# Redesigning a Minibinder, One Mutant at a Time

The target is the HTH deoR-type domain-containing protein from Enterobacteriaceae.

Target sequence: MYKSGRLSRLSGRQVTLLNITLAEPSKKYSTAGVAEALGVSDNTARNDLRTLARENLLTEISENDLKTVFKVSWDLN

Starting binder sequence: SEEEIEELVEEIKEIIDELFPDENIRQVLYNILRNLPKSKDPKKALKALREIKKIIEEYDKSGDPTEVIKLAFDVVPKN

Predicted structure:
């Protein structure tokens, strides 16, 4: 049984981020773009993105050595 | 069928409206519903919609609504 404890709960900001990504689910999101969109530091945006990826809601993608982006984790094709 | 999918989507949206007072939570659930019919496999979309309806109907308002989001996402086909 999965327990919905405090560690598994999404914050309101993380839910907002998920809404942004679901509005354009084929789009890839950078940490800097998310930080700007949410009005938070790069570190906060990175932590939110990694939390959503840990929960399998986003997929982390390495486009090259210098760029990591995220997209919604689902197959609609 | 496409008509069956559309009818089920609308039914689930009505249930969401009754059970989830937080607009951010509702919008996530609506966005999941909006994207499922775009699947090239309508049987998978319909199966996922039926599972989402059950998850939402079983939601206890005293519980964590973000758990509903996670459960719904688990039934969506993934890459």
């Amino acid at each position: 049984m999965y327990k919905s404890g405090r560690l598994s709960r999404l914050s309101g900001r993380q839910v907002t981020l998920l809404n942004i990504t679901l509005a354009e689910p084929s789009k890839k999101y950078s940490t800097a773009g998310v930080a700007e969109a949410l009005g938070v530091s790069d570190n906060t945006a990175r932590n939110d993105l990694r939390t959503l990826a840990r929960e399998n809601l986003l997929t982390e993608i390495s486009e090259n050595d210098l760029k990591t982006v995220f997209k919604v984790s689902w197959d609609l094709n | 069928s496409e008509e069956e999918i559309e009818e089920l989507v609308e039914e689930i949206k009505e249930i969401i409206d009754e059970l989830f007072p937080d607009e951010n939570i509702r919008q996530v659930l609506y966005n999941i519903l909006r994207n499922l019919p775009k699947s090239k496999d309508p049987k998978k979309a319909l199966k996922a919609l039926r599972e989402i309806k059950k998850i939402i109907e079983e939601y206890d308002k005293s519980g964590d609504p973000t758990e509903v989001i996670k459960l719904a996402f688990d039934v969506v086909p993934k890459n």

Every structure and every binding outcome below is computed; none has been tested at the bench.

## 1. Ile25Lys + Gln27Ser + Thr66Tyr + Lys78Asn

This mutant changes two residues on the binder's helix 2 and two on its helix 4. It is predicted to bind worse than the starting design, which stays the incumbent. Ile25 rests against the target's Val15, and Lys25 hardly reaches it; Ser27 likewise loses most of Gln27's contact with the target's Asn19. Tyr66 gains contacts with the target's Ser8 and Arg9 and a hydrogen bond to its Glu55, but gives up Thr66's hydrogen bond to the backbone of Leu10. Asn78 keeps Trp74 and loses Ser73. One likely factor is the charged lysine replacing an oily side chain beside Val15, though four substitutions came together.

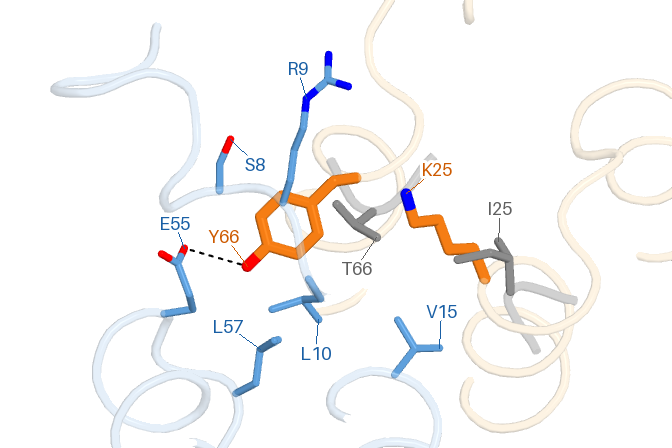
Thr66Tyr and Ile25Lys, with the old side chains in gray, the new ones in orange and target residues including Arg9, Leu10, Val15 and Glu55 in blue. Throughout, dashed lines are the polar contacts of just the one model drawn; the discussion ignores those that don't recur across predictions.

## 2. Asn24Ile + Asn31Leu

Two helix 2 asparagines become greasy residues. The calculation strongly disfavors this mutant, and the incumbent stands. In the incumbent, Asn24 touches the target's Val15, hydrogen-bonds to Thr16 through its side chain and to Asn19 through its backbone. Asn31 hydrogen-bonds to Asn19 and lies against Leu22. The mutant's placement on the target is not predicted reliably, so its new contacts cannot be read. A plausible reason for the loss is that neither isoleucine nor leucine has a side chain able to hydrogen-bond with these polar target residues.

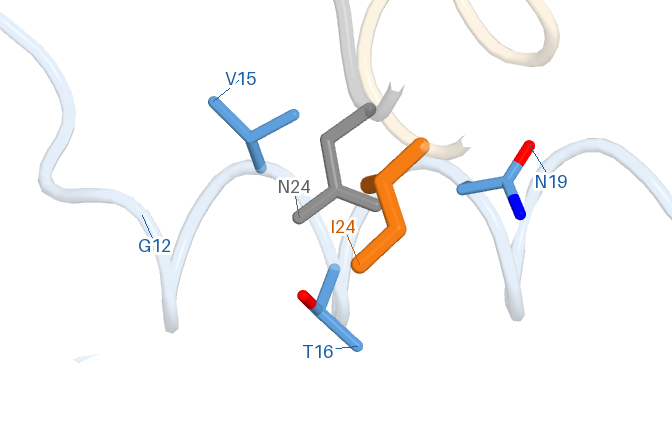
Asn24Ile beside the target's Gly12, Val15, Thr16 and Asn19.

## 3. Pro65Leu

This single substitution sits at the start of helix 4. It is predicted to weaken binding, so the incumbent is kept. Pro65 makes only slight contact with the target's Arg9, and Leu65 makes equally slight contact with Arg6 and Leu7. The larger change is around it: the whole pose shifts. The binder's Ile69 gains the target's Leu57, but Asp64 loses Arg9, Thr66 loses its packing on Leu10, and Lys70 loses its hydrogen bond to the backbone of Ser8. The likely cost is this set of neighboring contacts rather than anything proline itself was touching.

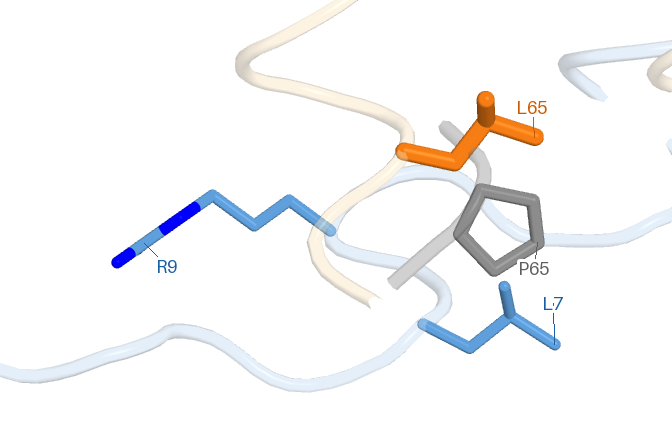
Pro65Leu near the target's Leu7 and Arg9.

## 4. Val28Phe + Lys78Phe

Here a phenylalanine enters helix 2 and another enters helix 4. The mutant is predicted to bind far worse, and the incumbent remains. Val28 sits against the target's Leu18 and Asn19, and its backbone hydrogen-bonds to Asn19. Lys78 lies along Ser73 and Trp74. No dependable pose is predicted for the mutant, so the fate of these contacts is unknown. Phenylalanine is much larger than valine, and it may be too bulky for the space at position 28; the pair does not show which substitution matters more.

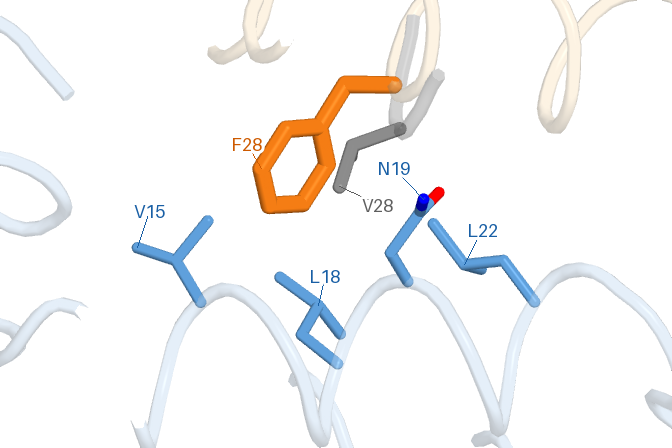
Val28Phe among the target's Val15, Leu18, Asn19 and Leu22.

## 5. Val28Phe + Asn31Val + Asn35Asp + Glu67Ile

Phe28 returns, now with two more helix 2 substitutions and one on helix 4. Predicted binding is sharply reduced, and the incumbent stays. Besides Val28's contacts, the mutant puts at risk Asn31's hydrogen bond to the target's Asn19 and its packing on Leu22. Also at stake are the hydrogen bond from Asn35's side chain to the backbone of Leu22 and its contact with Trp74. Glu67 has only faint contact with Tyr2, Ser4 and Ser8. The model does not settle on a pose. Valine at 31 cannot replace asparagine's side-chain hydrogen bond, which may contribute, but the four effects cannot be separated.

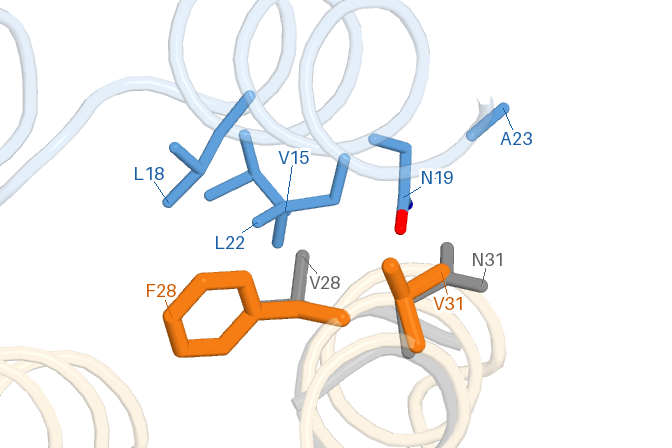
Val28Phe and Asn31Val laid onto the earlier design's pose, near the target's Leu18, Asn19, Leu22 and Ala23.

## 6. Asp64Asn + Phe73Leu

One substitution lies in the loop before helix 4, the other on that helix. Together they are computed to be unfavorable, and the incumbent is unchanged. Asp64 forms a salt bridge with the target's Arg9; Asn64, which carries no charge, only grazes Arg9 and Leu7. Phe73 spans Leu22, Leu57, Val72, Ser73 and Trp74, whereas Leu73 keeps Leu57 and Trp74 and adds Leu18. The binder's Asn24 and Lys70 also lose contacts. A lost charge pair and a smaller, non-aromatic side chain are both reasonable suspects.

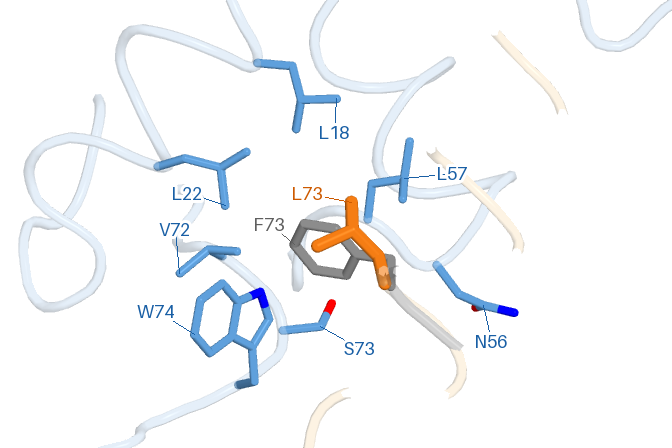
Phe73Leu beside the target's Leu18, Leu22, Leu57, Val72 and Trp74.

## 7. Asn31Glu + Lys38Arg + Asp64Asn + Ile69Val

Asn64 appears again, with two helix 2 substitutions and one on helix 4. The mutant is predicted to bind worse, so the incumbent holds. Glu31 still lies against the target's Leu22 but loses the hydrogen bond to Asn19. Asn64 touches Arg9 without the salt bridge. Positions 38 and 69 have little contact before or after. Elsewhere, the binder's Arg34 gains a hydrogen bond to the backbone of Ala23, while Lys70 loses its contacts with Ser8 and Glu55. The lost polar and charged links probably outweigh the gains.

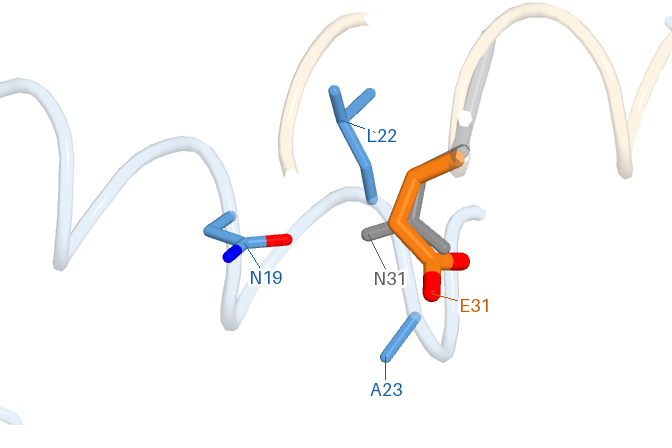
Asn31Glu near the target's Asn19, Leu22 and Ala23.

## 8. Val76Ile

This lone substitution is near the end of helix 4. It is predicted to strengthen binding, and the mutant becomes the new incumbent, carrying Ile76 forward. Val76 packs against the target's Trp74, and so does Ile76; the list of contacts is otherwise the same. Isoleucine is slightly larger and just as oily, so it may cover the tryptophan a little more fully. Because nothing else was altered, the predicted gain belongs to this substitution.

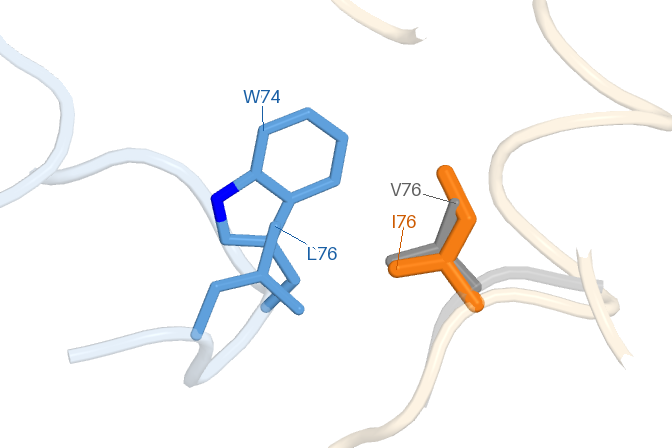
Val76Ile against the target's Trp74 and Leu76.

## 9. Thr66Ile

Another single substitution, this one near the start of helix 4. It is predicted to weaken binding greatly, and the incumbent with Ile76 stays. Thr66 packs on the target's Leu10 and its side chain hydrogen-bonds to that residue's backbone. Ile66 keeps the packing but, having no polar group in its side chain, cannot keep the bond. The binder's Asn24, on helix 2, also loses contacts with Gly12, Val15 and Thr16. The local change does not explain why that more distant site is disturbed.

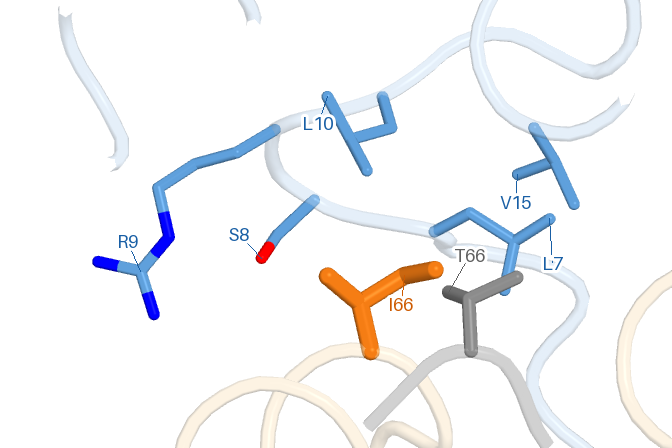
Thr66Ile near the target's Ser8, Arg9 and Leu10.

## 10. Ile32Val + Ser39Asn + Glu67Gly + Ile76Ala

The four substitutions are spread over helix 2, the loop after it and helix 4. The calculation disfavors them heavily, and the incumbent is retained. Ile32 and Ile76 both pack on the target's Trp74, Ser39 touches Leu76, and Glu67 hydrogen-bonds to Ser8. The mutant has no reliable predicted pose. Valine and especially alanine are smaller than isoleucine, so weaker coverage of Trp74 is a fair guess, but not one this combination can prove.

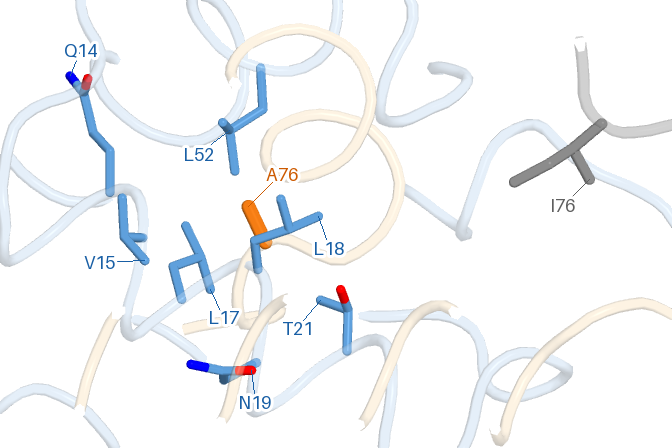
Ile76Ala laid onto the earlier design's pose, with target residues including Val15, Leu18 and Leu52.

## 11. Asp64Asn + Phe73Leu

The pair from section 6 is tried again, now on the incumbent that carries Ile76. It is predicted to bind far worse, and the incumbent survives. Asn64 loses the salt bridge with the target's Arg9 and makes only marginal contact with Ser4. Leu73 keeps Leu57 and Trp74 but loses Val72. The binder's Asn24 also drops hydrogen bonds to Gly12, Thr16 and Asn19. As before, losing a charge and an aromatic ring may both hurt; the contacts do not show why the predicted penalty is larger this time.

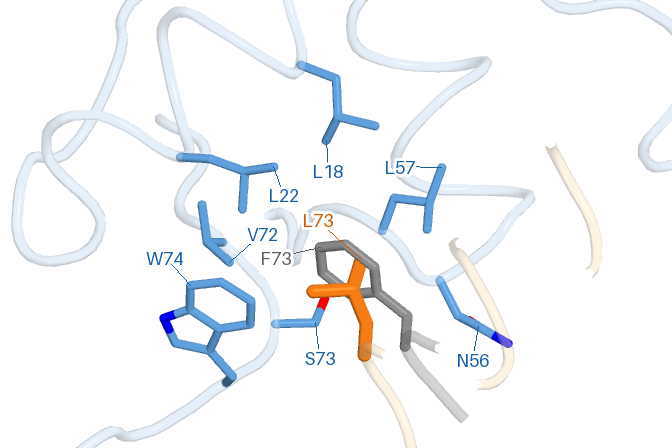
Phe73Leu on the later design, beside the target's Leu57, Val72 and Trp74.

## 12. Glu2Gln + Gly63Asp

These substitutions fall on helix 1 and in the loop before helix 4. Predicted binding is essentially unchanged, and the incumbent is kept. Residue 2 has no lasting contact with the target as either glutamate or glutamine. Gly63 barely meets the target's Arg9, and Asp63 does not hold a steady contact with anything on the target. With so little interface involved, a flat result is unsurprising.

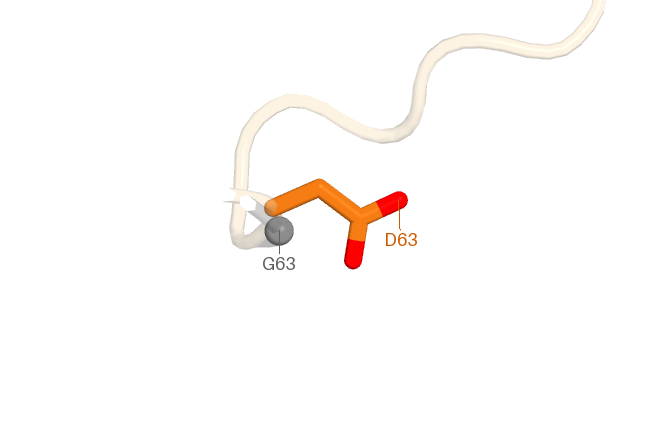
Gly63Asp, with no target residue close enough to be drawn.

## 13. Asn31Lys + Gly63Asp + Lys70Val + Pro77Arg

Asp63 returns with one substitution on helix 2 and two on helix 4. The mutant is predicted to bind better and becomes the incumbent, so all four are carried forward. Lys31 keeps the hydrogen bond to the target's Asn19 and the contact with Leu22, and adds Ala23. Val70 gives up Lys70's salt bridge with Glu55 but touches Arg9, Glu55 and Leu57. Arg77 replaces a backbone hydrogen bond to Asp75 with packing on Asn56. Asp64 exchanges its salt bridge with Arg9 for a side-chain hydrogen bond to that residue's backbone. Oily contact between Val70 and Leu57 may help, but the gain belongs to the set.

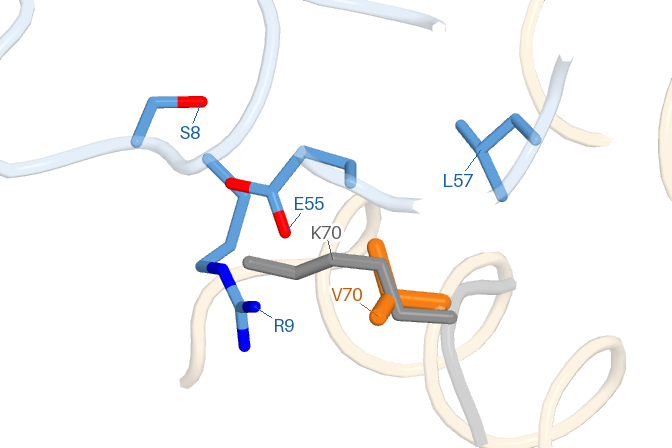
Lys70Val near the target's Ser8, Arg9, Glu55 and Leu57.

## 14. Asn35Glu + Ser39Met

One residue on helix 2 and one in the loop that follows it are replaced. The pair is favored by the calculation, and this mutant is the new incumbent. Glu35 loses Asn35's hydrogen bond to the backbone of the target's Leu22, but keeps Trp74 and adds Pro25. Met39 packs on Leu76, which Ser39 scarcely reached. Arg77 also gains contact with Ser73. Methionine's longer, oily side chain suits a leucine neighbor, a likely part of the gain, though the two substitutions were not tested apart.

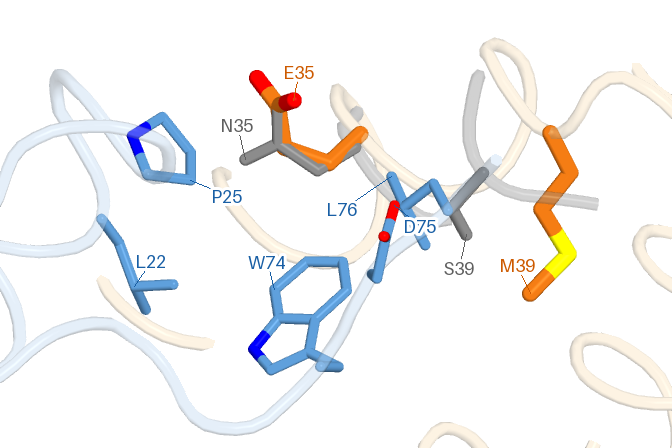
Asn35Glu and Ser39Met near the target's Leu22, Pro25, Trp74 and Leu76.

## 15. Ile25Val + Val28Ser + Glu35Ser + Ser62Arg

Three helix 2 residues and one loop residue change. Predicted binding falls steeply, and the incumbent remains. Ile25 packs on the target's Val15; Val28 now lies against Leu18, Asn19 and Leu22; Glu35 covers Pro25 and Trp74. Ser62 only brushes Tyr2. The mutant's pose is too uncertain to compare contacts. Serine at 28 is small and polar where valine faces two leucines, a probable weakness among several.

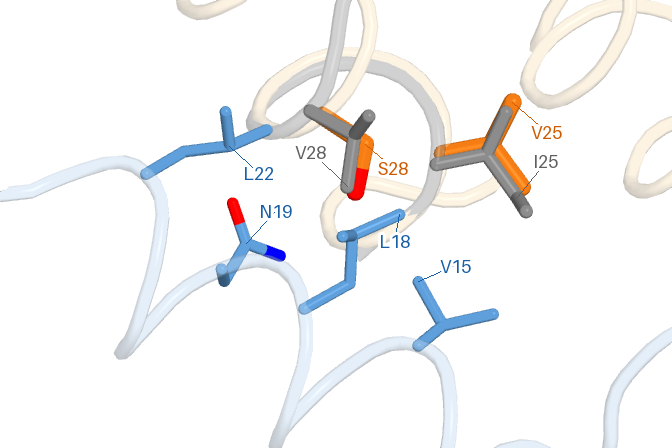
Val28Ser and Ile25Val laid onto the earlier design's pose, near the target's Val15, Leu18, Asn19 and Leu22.

## 16. Val28Phe + Asp64Ala

Phe28 is tested once more, this time beside a loop substitution. The mutant is predicted to bind far worse, leaving the incumbent in place. Val28 meets the target's Leu18, Asn19 and Leu22. Asp64 touches Ser8 and hydrogen-bonds through its side chain to the backbone of Arg9, something alanine's side chain cannot do. The binding pose cannot be predicted with confidence. Phenylalanine's bulk and the missing polar group may each contribute.

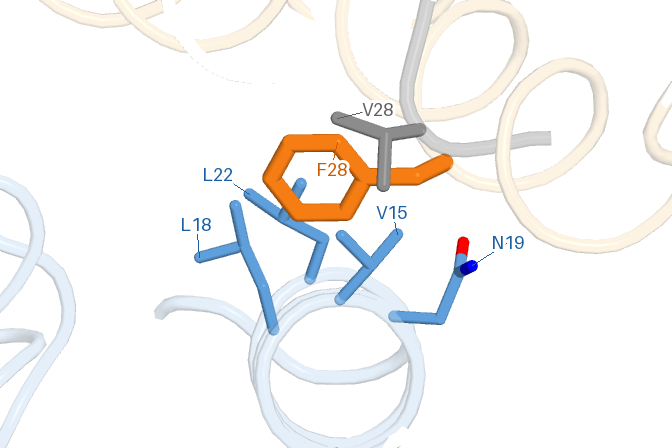
Val28Phe laid onto the earlier design's pose, near the target's Val15, Leu18, Asn19 and Leu22.

## 17. Val28Glu + Asp63Val + Thr66Asp + Phe73Tyr

This mutant alters helix 2, the loop before helix 4 and two sites on helix 4. It is computed to be strongly unfavorable, and the incumbent stands. Val28 and Phe73 both contact the target's Leu18 and Leu22, and Phe73 also covers Leu57 and Trp74. Thr66's side chain hydrogen-bonds to the backbones of Arg9 and Leu10. Asp63 has no steady contact to lose. The mutant's pose is unresolved. A negative charge at 28, facing leucines, is the plainest suspect, but the combination isolates nothing.

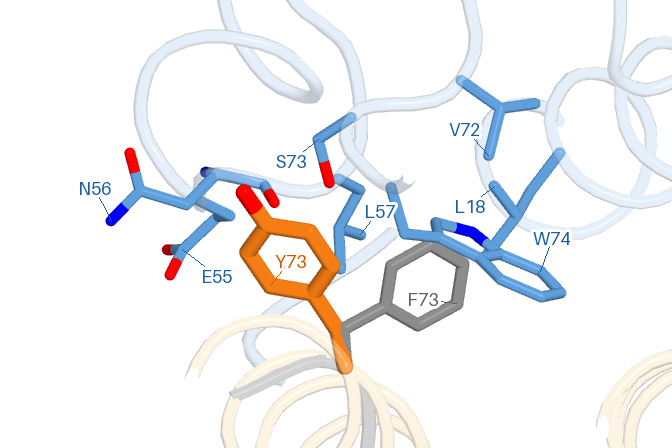
Phe73Tyr laid onto the earlier design's pose, near the target's Leu18, Leu57, Val72 and Trp74.

## 18. Asn24Met + Gln27Gly + Val28Tyr + Val70Gln

Three neighboring helix 2 residues change along with one on helix 4. Predicted binding is greatly reduced, and the incumbent is kept. Asn24's side chain hydrogen-bonds to the target's Thr16, Asn19 and the backbone of Gly12, while Val28 packs on Leu18, Asn19 and Leu22. Val70 touches Arg9 and Leu57; Gln27 contributes little. No pose emerges clearly for the mutant. Methionine cannot supply asparagine's hydrogen bonds, and tyrosine is far larger than valine; either could matter.

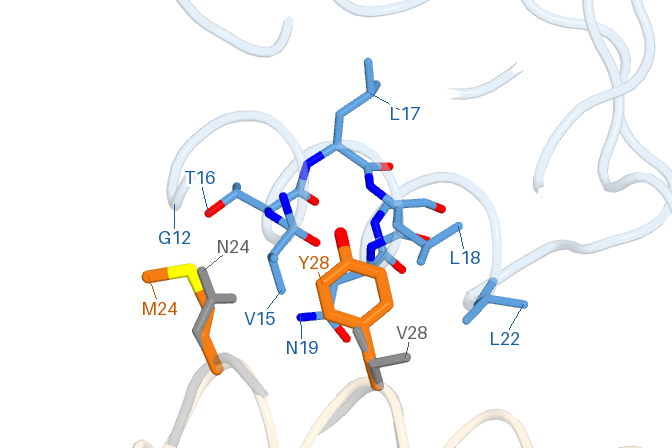
Val28Tyr and Asn24Met laid onto the earlier design's pose, near the target's Gly12, Thr16, Leu18 and Asn19.

## The best design and what this target wants

The best design is the mutant from section 14. It carries Asn31Lys, Asn35Glu, Ser39Met, Gly63Asp, Lys70Val, Val76Ile and Pro77Arg, and is predicted to bind far better than the starting design.

Final binder sequence: SEEEIEELVEEIKEIIDELFPDENIRQVLYKILRELPKMKDPKKALKALREIKKIIEEYDKSDDPTEVIVLAFDVIRKN

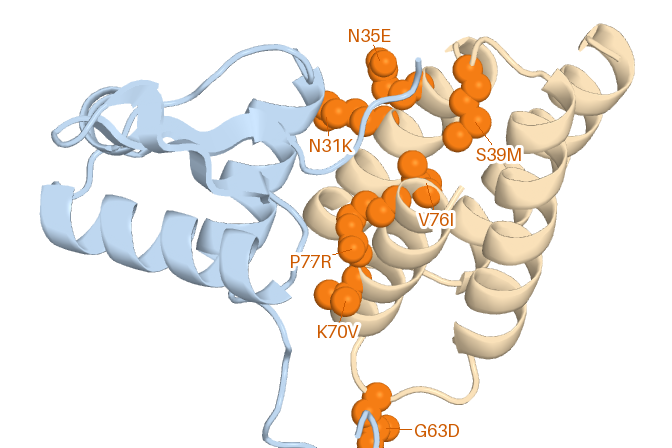
The whole final complex, with the target in pale blue, the binder in pale orange and the side chains that differ from the start as orange spheres.

On helix 2, the predictions favor keeping Asn24 for its hydrogen bonds to the target's Gly12, Thr16 and Asn19, and a compact, oily Val28 against Leu18 and Leu22. Phenylalanine, tyrosine, serine and glutamate at 28 all appeared in mutants with large predicted losses, though never alone. Ile25 suits Val15. Position 31 seems to want a side chain that hydrogen-bonds to Asn19 and reaches Leu22; lysine does both.

At the start of helix 4, Thr66 should stay: isoleucine alone was heavily disfavored. Pro65 is also best left, and Asp64 looks worth keeping, since its replacements came only in losing combinations. Farther along, Phe73 offers a broad aromatic face to Leu57 and Trp74, and Ile76 is the clearest single improvement. Val70, Glu35, Met39 and Arg77 are favored only as parts of winning sets.

In short, the predictions favor oily side chains over the target's leucines and Trp74, and polar ones at Asn19 and the backbone of Arg9 and Leu10. They advise against bulk or charge at 28, and against trading hydrogen-bonding residues for greasy ones at 24 and 66.